Researcher: The starting design is a nanobody against a glutaredoxin from Acididesulfobacter.

Target: MKIIRIFGRSDSKKCNEAIRGLILKRINFKLHNIETDKDAYNEFLRIAGCNAEIPFVIDENNYNIKLDDIKFNEAIF

Nanobody: QVQLQESGGGLVAAGGSLRLSCAASGNVSSIRLVGWYRQAPGKERELVASILSNGLTTYADSVKGRFTISRDNAKNTVYLAMASLKPEDTAVYYCAADTGSDGIFIFDEGHPYNYWGQGTQVTVSS

Here is the predicted structure of the unmutated complex.
Amino acid sequence: MKIIRIFGRSDSKKCNEAIRGLILKRINFKLHNIETDKDAYNEFLRIAGCNAEIPFVIDENNYNIKLDDIKFNEAIF
Amino acid sequence: QVQLQESGGGLVAAGGSLRLSCAASGNVSSIRLVGWYRQAPGKERELVASILSNGLTTYADSVKGRFTISRDNAKNTVYLAMASLKPEDTAVYYCAADTGSDGIFIFDEGHPYNYWGQGTQVTVSS
Repeated sequence: MKIIRIFGRSDSKKCNEAIRGLILKRINFKLHNIETDKDAYNEFLRIAGCNAEIPFVIDENNYNIKLDDIKFNEAIF
Repeated sequence: QVQLQESGGGLVAAGGSLRLSCAASGNVSSIRLVGWYRQAPGKERELVASILSNGLTTYADSVKGRFTISRDNAKNTVYLAMASLKPEDTAVYYCAADTGSDGIFIFDEGHPYNYWGQGTQVTVSS
């Protein structure tokens, strides 16, 4: 089972739309709230760098992926 | 463990309305997402609507504007209000709950953190 990881904030419109997209596509995900989880925030900065935007989405190998490229296709995940 | 019980299905004329209920029992505090799914004969099960514990709702395009998902926390019940029903809405409707660790959402049917009700039949006659 593959699970993607999304770093975001619950009050962000862009993050909420990304979450809706994942749910509609029935993609397994872990949501890291960078406002409330200091370890998640530090991990986000380490992986994504200082200019990274949210939502920031990574696969199980920490490679950044774009949500528009995610399909119901096992080859992507 | 979580148990889910659907109710409210039945036969209705096109243009009519129904309200489905999904009553949750057991370890209800562990529920992070409740979704309504439907499956018509010969078709794959599809997500209809979902509601996260923080209140965020999601709808399939085919039901936007006609269906409304809501939650009554005092009764541990999630509702699907269906209006302007069409014959193509005919299906068995399933309630599902996603549980587990904070922030983790699993949609695979066989996963131990993904609980399903028995299903309730909705039939819309032309």

How does it sit?

Modeller: Numbering sequentially along each chain, the binder's CDR2 and framework Leu47 cover a target helix carrying Asn16, Ile19, Arg20, Ile23 and Leu24. CDR3 runs beside the target strand at Phe29 to Leu31, pairing backbone to backbone. All structures and outcomes here are model-based predictions, untested by experiment.

Researcher: The first step changes binder leucine 56 to serine and isoleucine 106 to valine. Leu56 rests on target Asn16, Ile19 and Arg20, and Ile106 on target Met1 and Asn28. Does affinity improve?

Modeller: No, predicted affinity drops sharply, and no reliable pose emerges. Serine may offer too little hydrophobic surface for the helix, but the pair obscures the cause.

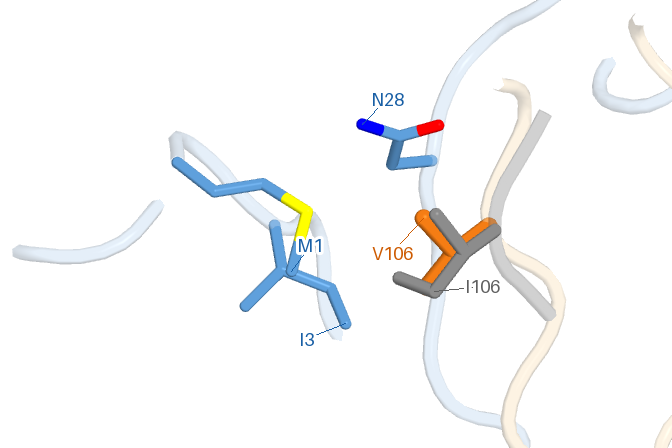
Isoleucine 106 to valine near target Met1, Ile3 and Asn28, with the old side chain gray, the new orange and the target blue. Each close-up shows one of several predicted models, with close polar atoms joined by dashes; the text counts only contacts that most of the models share.

Researcher: Would serine 50 to glycine with phenylalanine 107 to tyrosine bind any differently? Ser50 grazes target Ile23, while Phe107 nestles among target Ile23, Arg26, Ile27 and Phe29.

Modeller: Yes, far more weakly in the prediction, with no dependable placement. Tyrosine's hydroxyl may suit that largely nonpolar site poorly, or glycine may loosen CDR2.

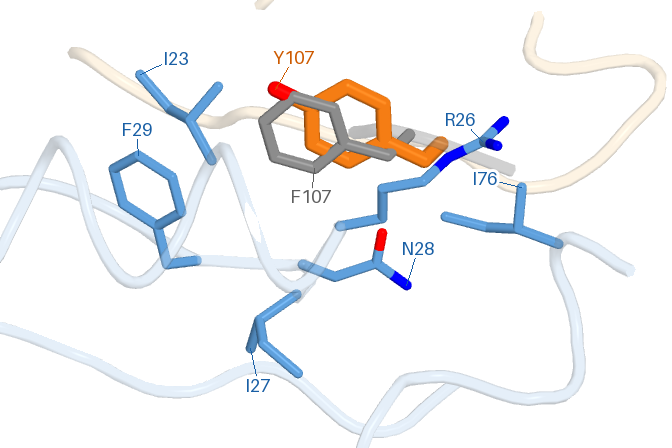
Phenylalanine 107 to tyrosine among target Ile23, Arg26, Ile27, Asn28, Phe29 and Ile76.

Researcher: Describe how threonine 58 to tryptophan binds. Thr58 lies against target Arg20, Ile23 and Leu24.

Modeller: It is predicted to bind much more weakly than the parent sequence, and its position is uncertain. The large indole probably cannot fit so close to the helix.

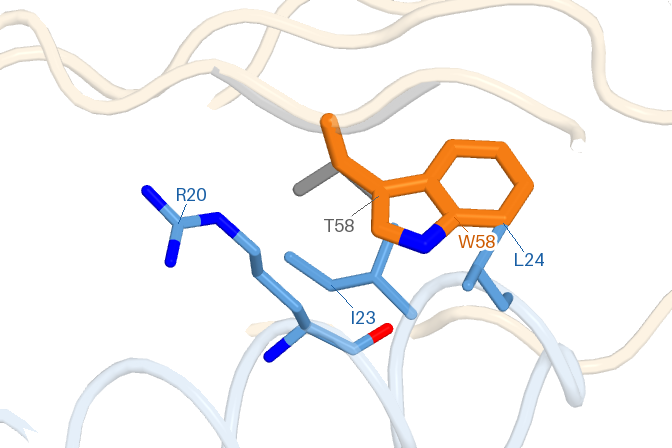
Threonine 58 to tryptophan, laid onto the earlier pose, near target Arg20, Ile23 and Leu24.

Researcher: Up, down or flat after leucine 52 to aspartate and isoleucine 106 to leucine? Leu52 touches target Ile23, and Ile106 target Met1 and Asn28.

Modeller: Far down, as modelled, without a credible pose. Burying a charge against target Ile23 could be costly, though neither mutation is isolated.

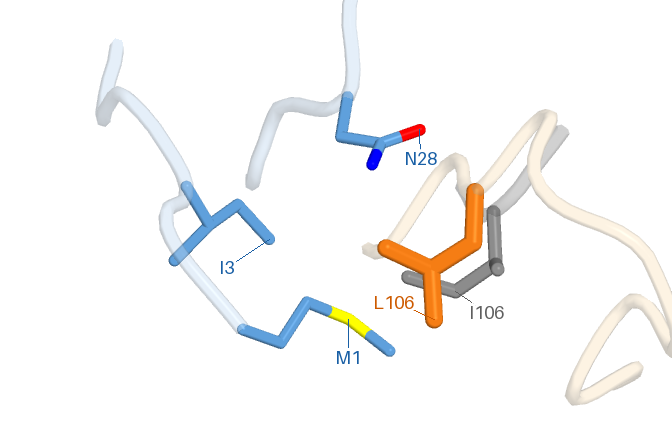
Isoleucine 106 to leucine beside target Met1, Ile3 and Asn28.

Researcher: Would tyrosine 59 to leucine with phenylalanine 107 to asparagine raise or lower binding? Tyr59 brushes target Leu24, and Phe107 sits between the target's helix and strand.

Modeller: Lower it greatly, the prediction says, leaving no settled arrangement. A small polar amide probably cannot replace the ring, although Leu59 may contribute.

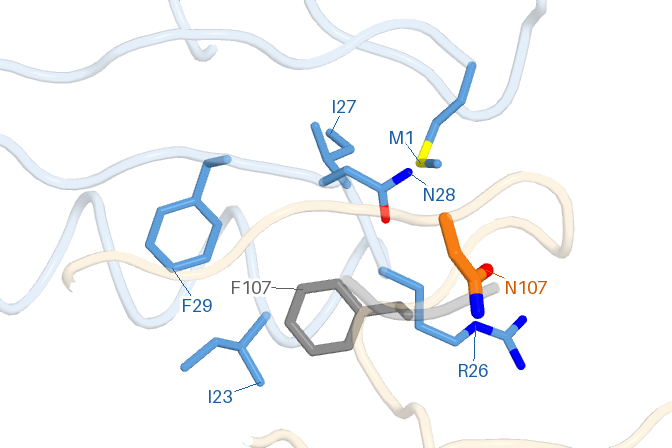
Phenylalanine 107 to asparagine, laid onto the earlier pose, near target Met1, Ile23 and Arg26 through Phe29.

Researcher: Does isoleucine 106 to valine alone, at the contact with target Met1 and Asn28, improve affinity?

Modeller: No, predicted affinity is steady, so the parent sequence stays. Valine keeps both contacts, which points to binder Ser56 as the likelier problem in the first step.

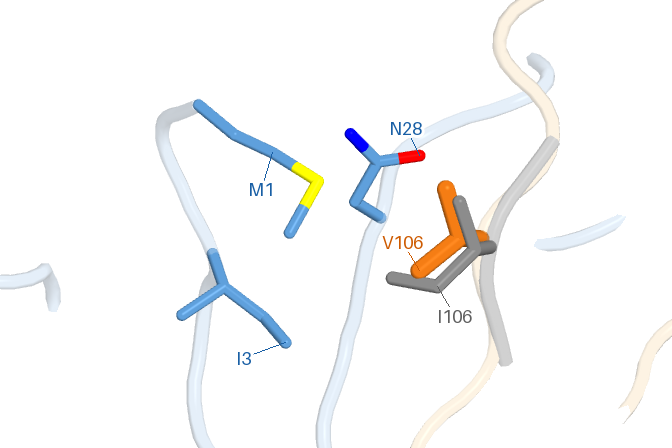
Isoleucine 106 to valine next to target Met1, Ile3 and Asn28.

Researcher: Would leucine 52 to isoleucine with glycine 103 to glutamine bind differently? Leu52 meets target Ile23, and Gly103 shares a backbone hydrogen bond with target Leu31.

Modeller: No, essentially no differently in the model, and neither is kept. Ile52 only skims target Ile19 and Ile23, while Gln103 retains the bond and leans on target Leu31. Small gains and losses may cancel.

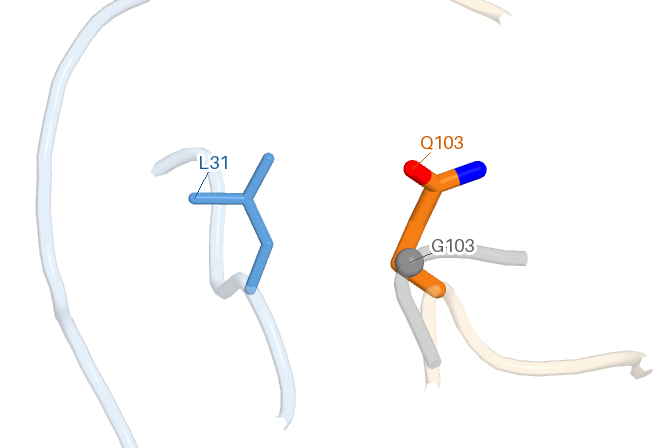
Glycine 103 to glutamine beside target Leu31.

Researcher: Describe binding after isoleucine 106 to glutamine and tyrosine 113 to asparagine. Ile106 contacts target Met1 and Asn28; Tyr113 has no lasting target contact.

Modeller: It is predicted to bind more tightly and becomes the parent sequence. Gln106 keeps only target Asn28, Asn113 stays clear of the target, and binder Leu33 now reaches target Ile23. The mutated residues' own contacts don't explain the gain.

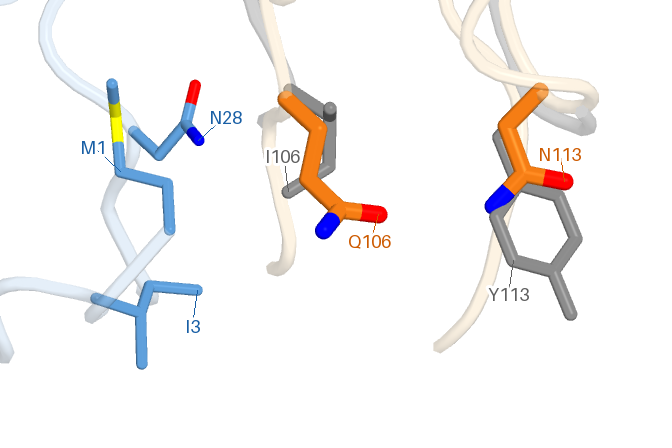
Isoleucine 106 to glutamine and tyrosine 113 to asparagine, with target Met1, Ile3 and Asn28.

Researcher: Up, down or flat after leucine 33 to phenylalanine and leucine 56 to methionine? Leu33 touches target Ile23, and Leu56 target Asn16, Ile19 and Arg20.

Modeller: Down, by prediction. Both keep their partners, but binder Thr58 loses target Ile23. The larger or longer side chains may disturb the fit along the helix.

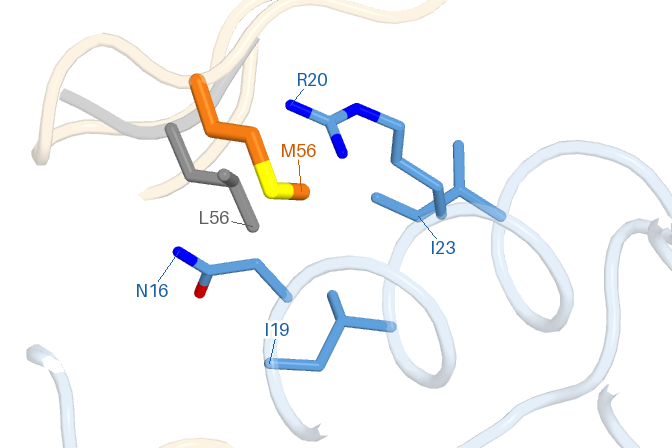
Leucine 56 to methionine against target Asn16, Ile19, Arg20 and Ile23.

Researcher: In this parent sequence, would threonine 58 to tryptophan raise or lower binding? Thr58 still spans target Arg20, Ile23 and Leu24.

Modeller: Lower it, most likely. Trp58 reaches only target Arg20, binder Leu56 loses target Ile19, and binder Phe107 loses target Phe29. Its bulk seems to push the surfaces apart.

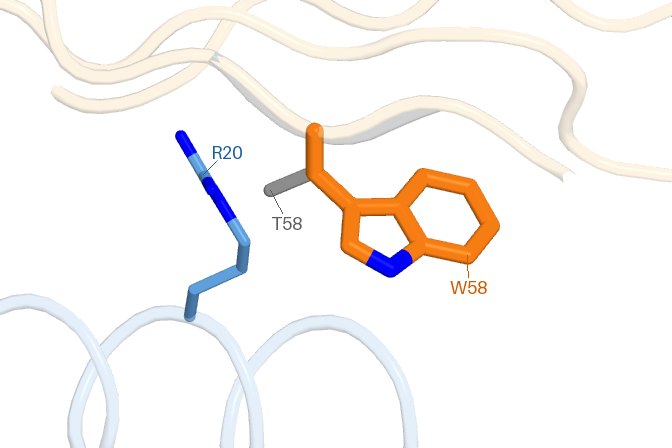
Threonine 58 to tryptophan near target Arg20, with the old binder laid onto the new pose.

Researcher: Do phenylalanine 105 to tyrosine and phenylalanine 107 to asparagine improve affinity? Phe105 lies on target Phe29 and pairs with its backbone. Phe107 touches target Ile23 and Arg26 through Phe29.

Modeller: No, predicted affinity falls steeply, with no trustworthy pose. Asn107 is common to two such results, suggesting the ring matters, but Tyr105 isn't cleared.

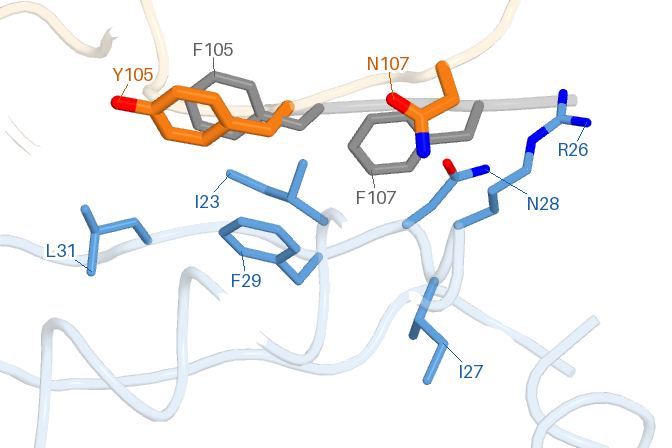
Phenylalanine 107 to asparagine and phenylalanine 105 to tyrosine, with target Ile23, Arg26 through Phe29, and Leu31.

Researcher: Would threonine 58 to isoleucine with phenylalanine 107 to tyrosine bind differently? Both old residues press on target Ile23, among their other contacts.

Modeller: Yes, much more weakly, as computed, and the placement is unresolved. Even modest enlargements may crowd this area, though either mutation could be responsible.

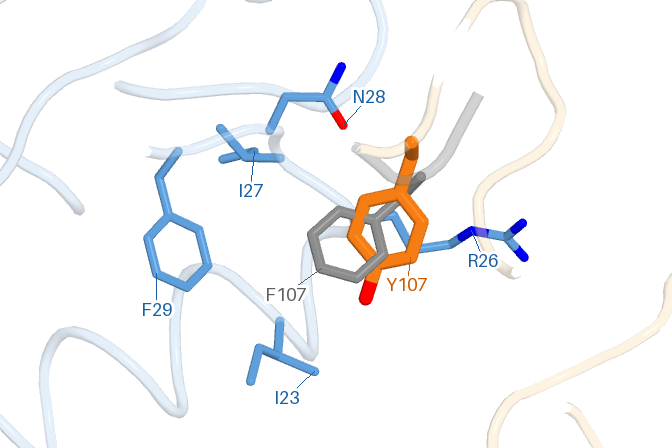
Phenylalanine 107 to tyrosine beside target Ile23 and Arg26 through Phe29.

Researcher: Describe binding after glycine 103 to tryptophan and phenylalanine 105 to methionine. These positions pair with the backbone of target Leu31 and Phe29, respectively.

Modeller: It is expected to bind far more weakly than the parent sequence, with no convincing pose. Tryptophan's bulk or the loss of the ring at 105 could upset the strand pairing.

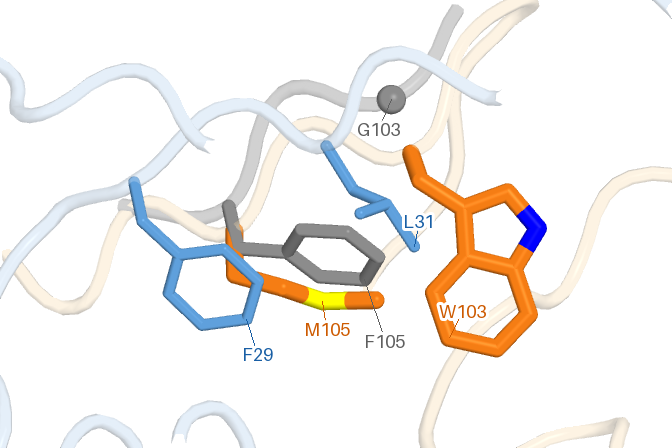
Glycine 103 to tryptophan and phenylalanine 105 to methionine, opposite target Phe29 and Leu31.

Researcher: Up, down or flat after isoleucine 104 to alanine? Ile104 rests against target Lys30.

Modeller: Flat, in the prediction, so Ile104 stays. Alanine still touches target Lys30, suggesting that the extra hydrocarbon adds little.

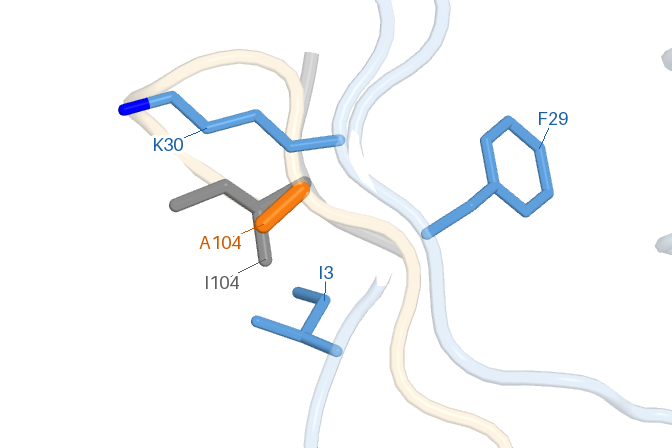
Isoleucine 104 to alanine near target Ile3, Phe29 and Lys30.

Researcher: Would glutamine 106 to isoleucine raise or lower binding? Gln106 contacts target Asn28.

Modeller: Raise it, most likely, and this becomes the parent sequence. Isoleucine also touches target Asn28, so contacts don't explain it, though its branching may favor an extended backbone. Only Asn113 now differs from the start, so that mutation earns the earlier predicted gain, perhaps by influencing CDR3's shape.

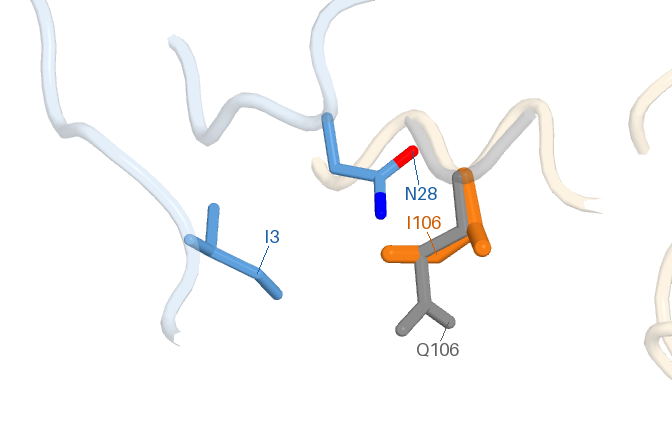
Glutamine 106 to isoleucine beside target Ile3 and Asn28.

Researcher: Do threonine 58 to serine and aspartate 108 to valine improve affinity? Thr58 covers target Arg20, Ile23 and Leu24, and Asp108 hydrogen-bonds to target Asn28.

Modeller: No, predicted affinity drops a long way, and the pose shifts. Ser58 keeps only target Arg20, and Val108 has no stable partner. Binder Leu47, Leu56 and Phe107 also lose interactions, despite new ones with target Asn16 and Ile23. Losing threonine's methyl, the aspartate's bond, or both may unseat the binder.

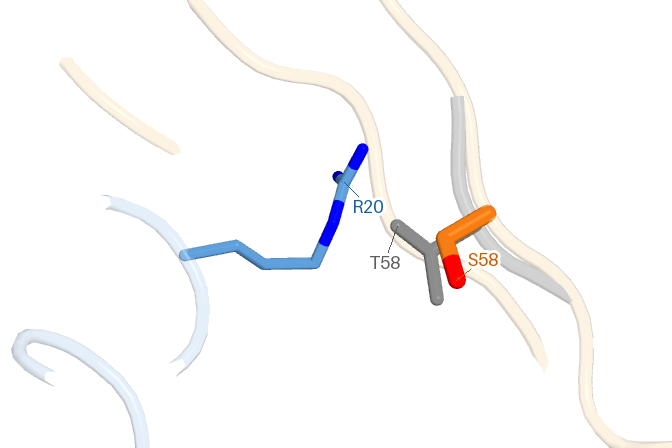
Threonine 58 to serine near target Arg20, with the old binder laid onto the new pose.

Researcher: Would leucine 56 to valine bind differently? Leu56 sits on target Asn16, Ile19 and Arg20.

Modeller: No, the model shows essentially no difference, and Leu56 stays. Valine gives up target Ile19 but holds the other two, so a smaller hydrophobic residue apparently suffices.

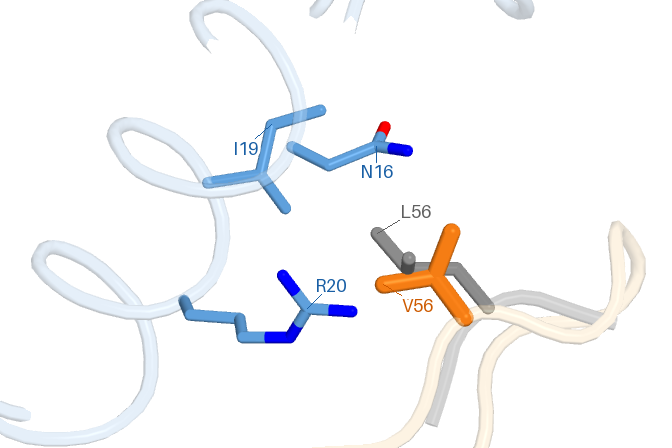
Leucine 56 to valine against target Asn16, Ile19 and Arg20.

Researcher: Describe binding after isoleucine 104 to threonine and phenylalanine 105 to histidine. Ile104 touches target Lys30, while Phe105 contacts target Phe29 and pairs with its backbone.

Modeller: It is predicted to bind more tightly, giving a new parent sequence. His105 preserves both interactions, and Thr104 just brushes target Phe29 and Lys30. Binder Asp102 gains a salt bridge to target Lys30, which may outweigh the hydrogen bonds lost from binder Phe107 to target Arg26 and binder Asp108 to target Asn28. The credit belongs to the pair.

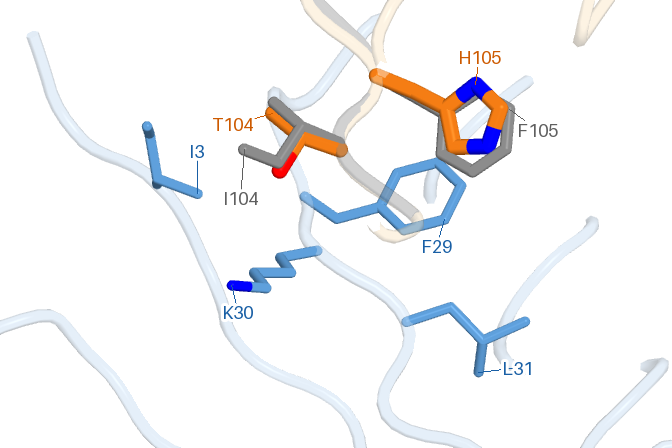
Phenylalanine 105 to histidine and isoleucine 104 to threonine, with target Ile3, Phe29, Lys30 and Leu31.

Researcher: Up, down or flat after tyrosine 59 to leucine and threonine 104 to isoleucine? Tyr59 lightly touches target Leu24, and Thr104 target Phe29 and Lys30.

Modeller: Down, as predicted, so neither is kept. Leu59 still grazes target Leu24, and binder Leu33 gains target Ile23. Ile104 settles on target Lys30, and binder Asp102 loses its salt bridge. Isoleucine may obstruct that pairing, although Leu59 could share the blame.

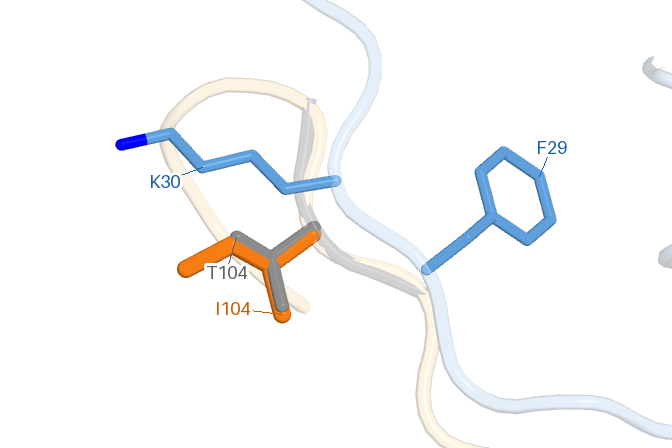
Threonine 104 to isoleucine beside target Phe29 and Lys30.

Researcher: Which design is best overall?

Modeller: The one carrying isoleucine 104 to threonine, phenylalanine 105 to histidine and tyrosine 113 to asparagine. It is predicted to bind far better than the start, with moderate confidence in the interface.

Final sequence: QVQLQESGGGLVAAGGSLRLSCAASGNVSSIRLVGWYRQAPGKERELVASILSNGLTTYADSVKGRFTISRDNAKNTVYLAMASLKPEDTAVYYCAADTGSDGTHIFDEGHPNNYWGQGTQVTVSS

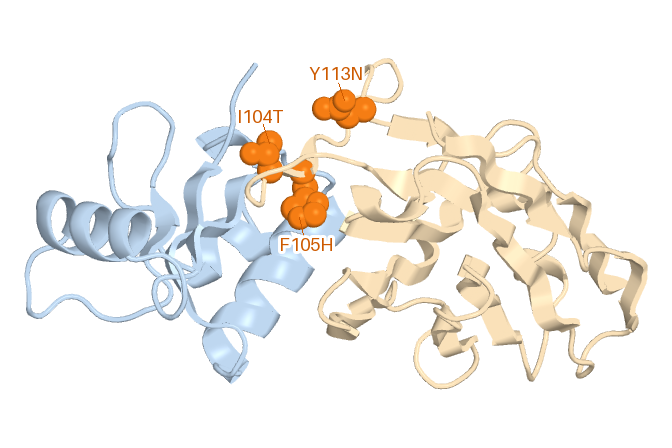
The whole final complex, with the target pale blue, the binder pale orange and side chains differing from the start as orange spheres.

Researcher: What does this target want from a binder?

Modeller: The predictions favor close, mostly nonpolar cover for its helix around Ile23 and Leu24: binder Leu47 and Leu52, leucine or valine at 56, and compact threonine at 58. Binder Phe107 belongs between helix and strand, since every replacement fares badly, though always alongside another mutation.

Along the target strand, they favor backbone pairing from binder positions 103 and 105, a ring such as histidine at 105, and isoleucine or valine at 106. Binder Thr104 with His105 appears to let Asp102 reach target Lys30. Away from the interface, asparagine is preferred to tyrosine at binder position 113.

The clearest thing to avoid is tryptophan at binder position 58. Paired mutations also argue, less firmly, against a charge at 52, serine at 56 and great bulk at 103.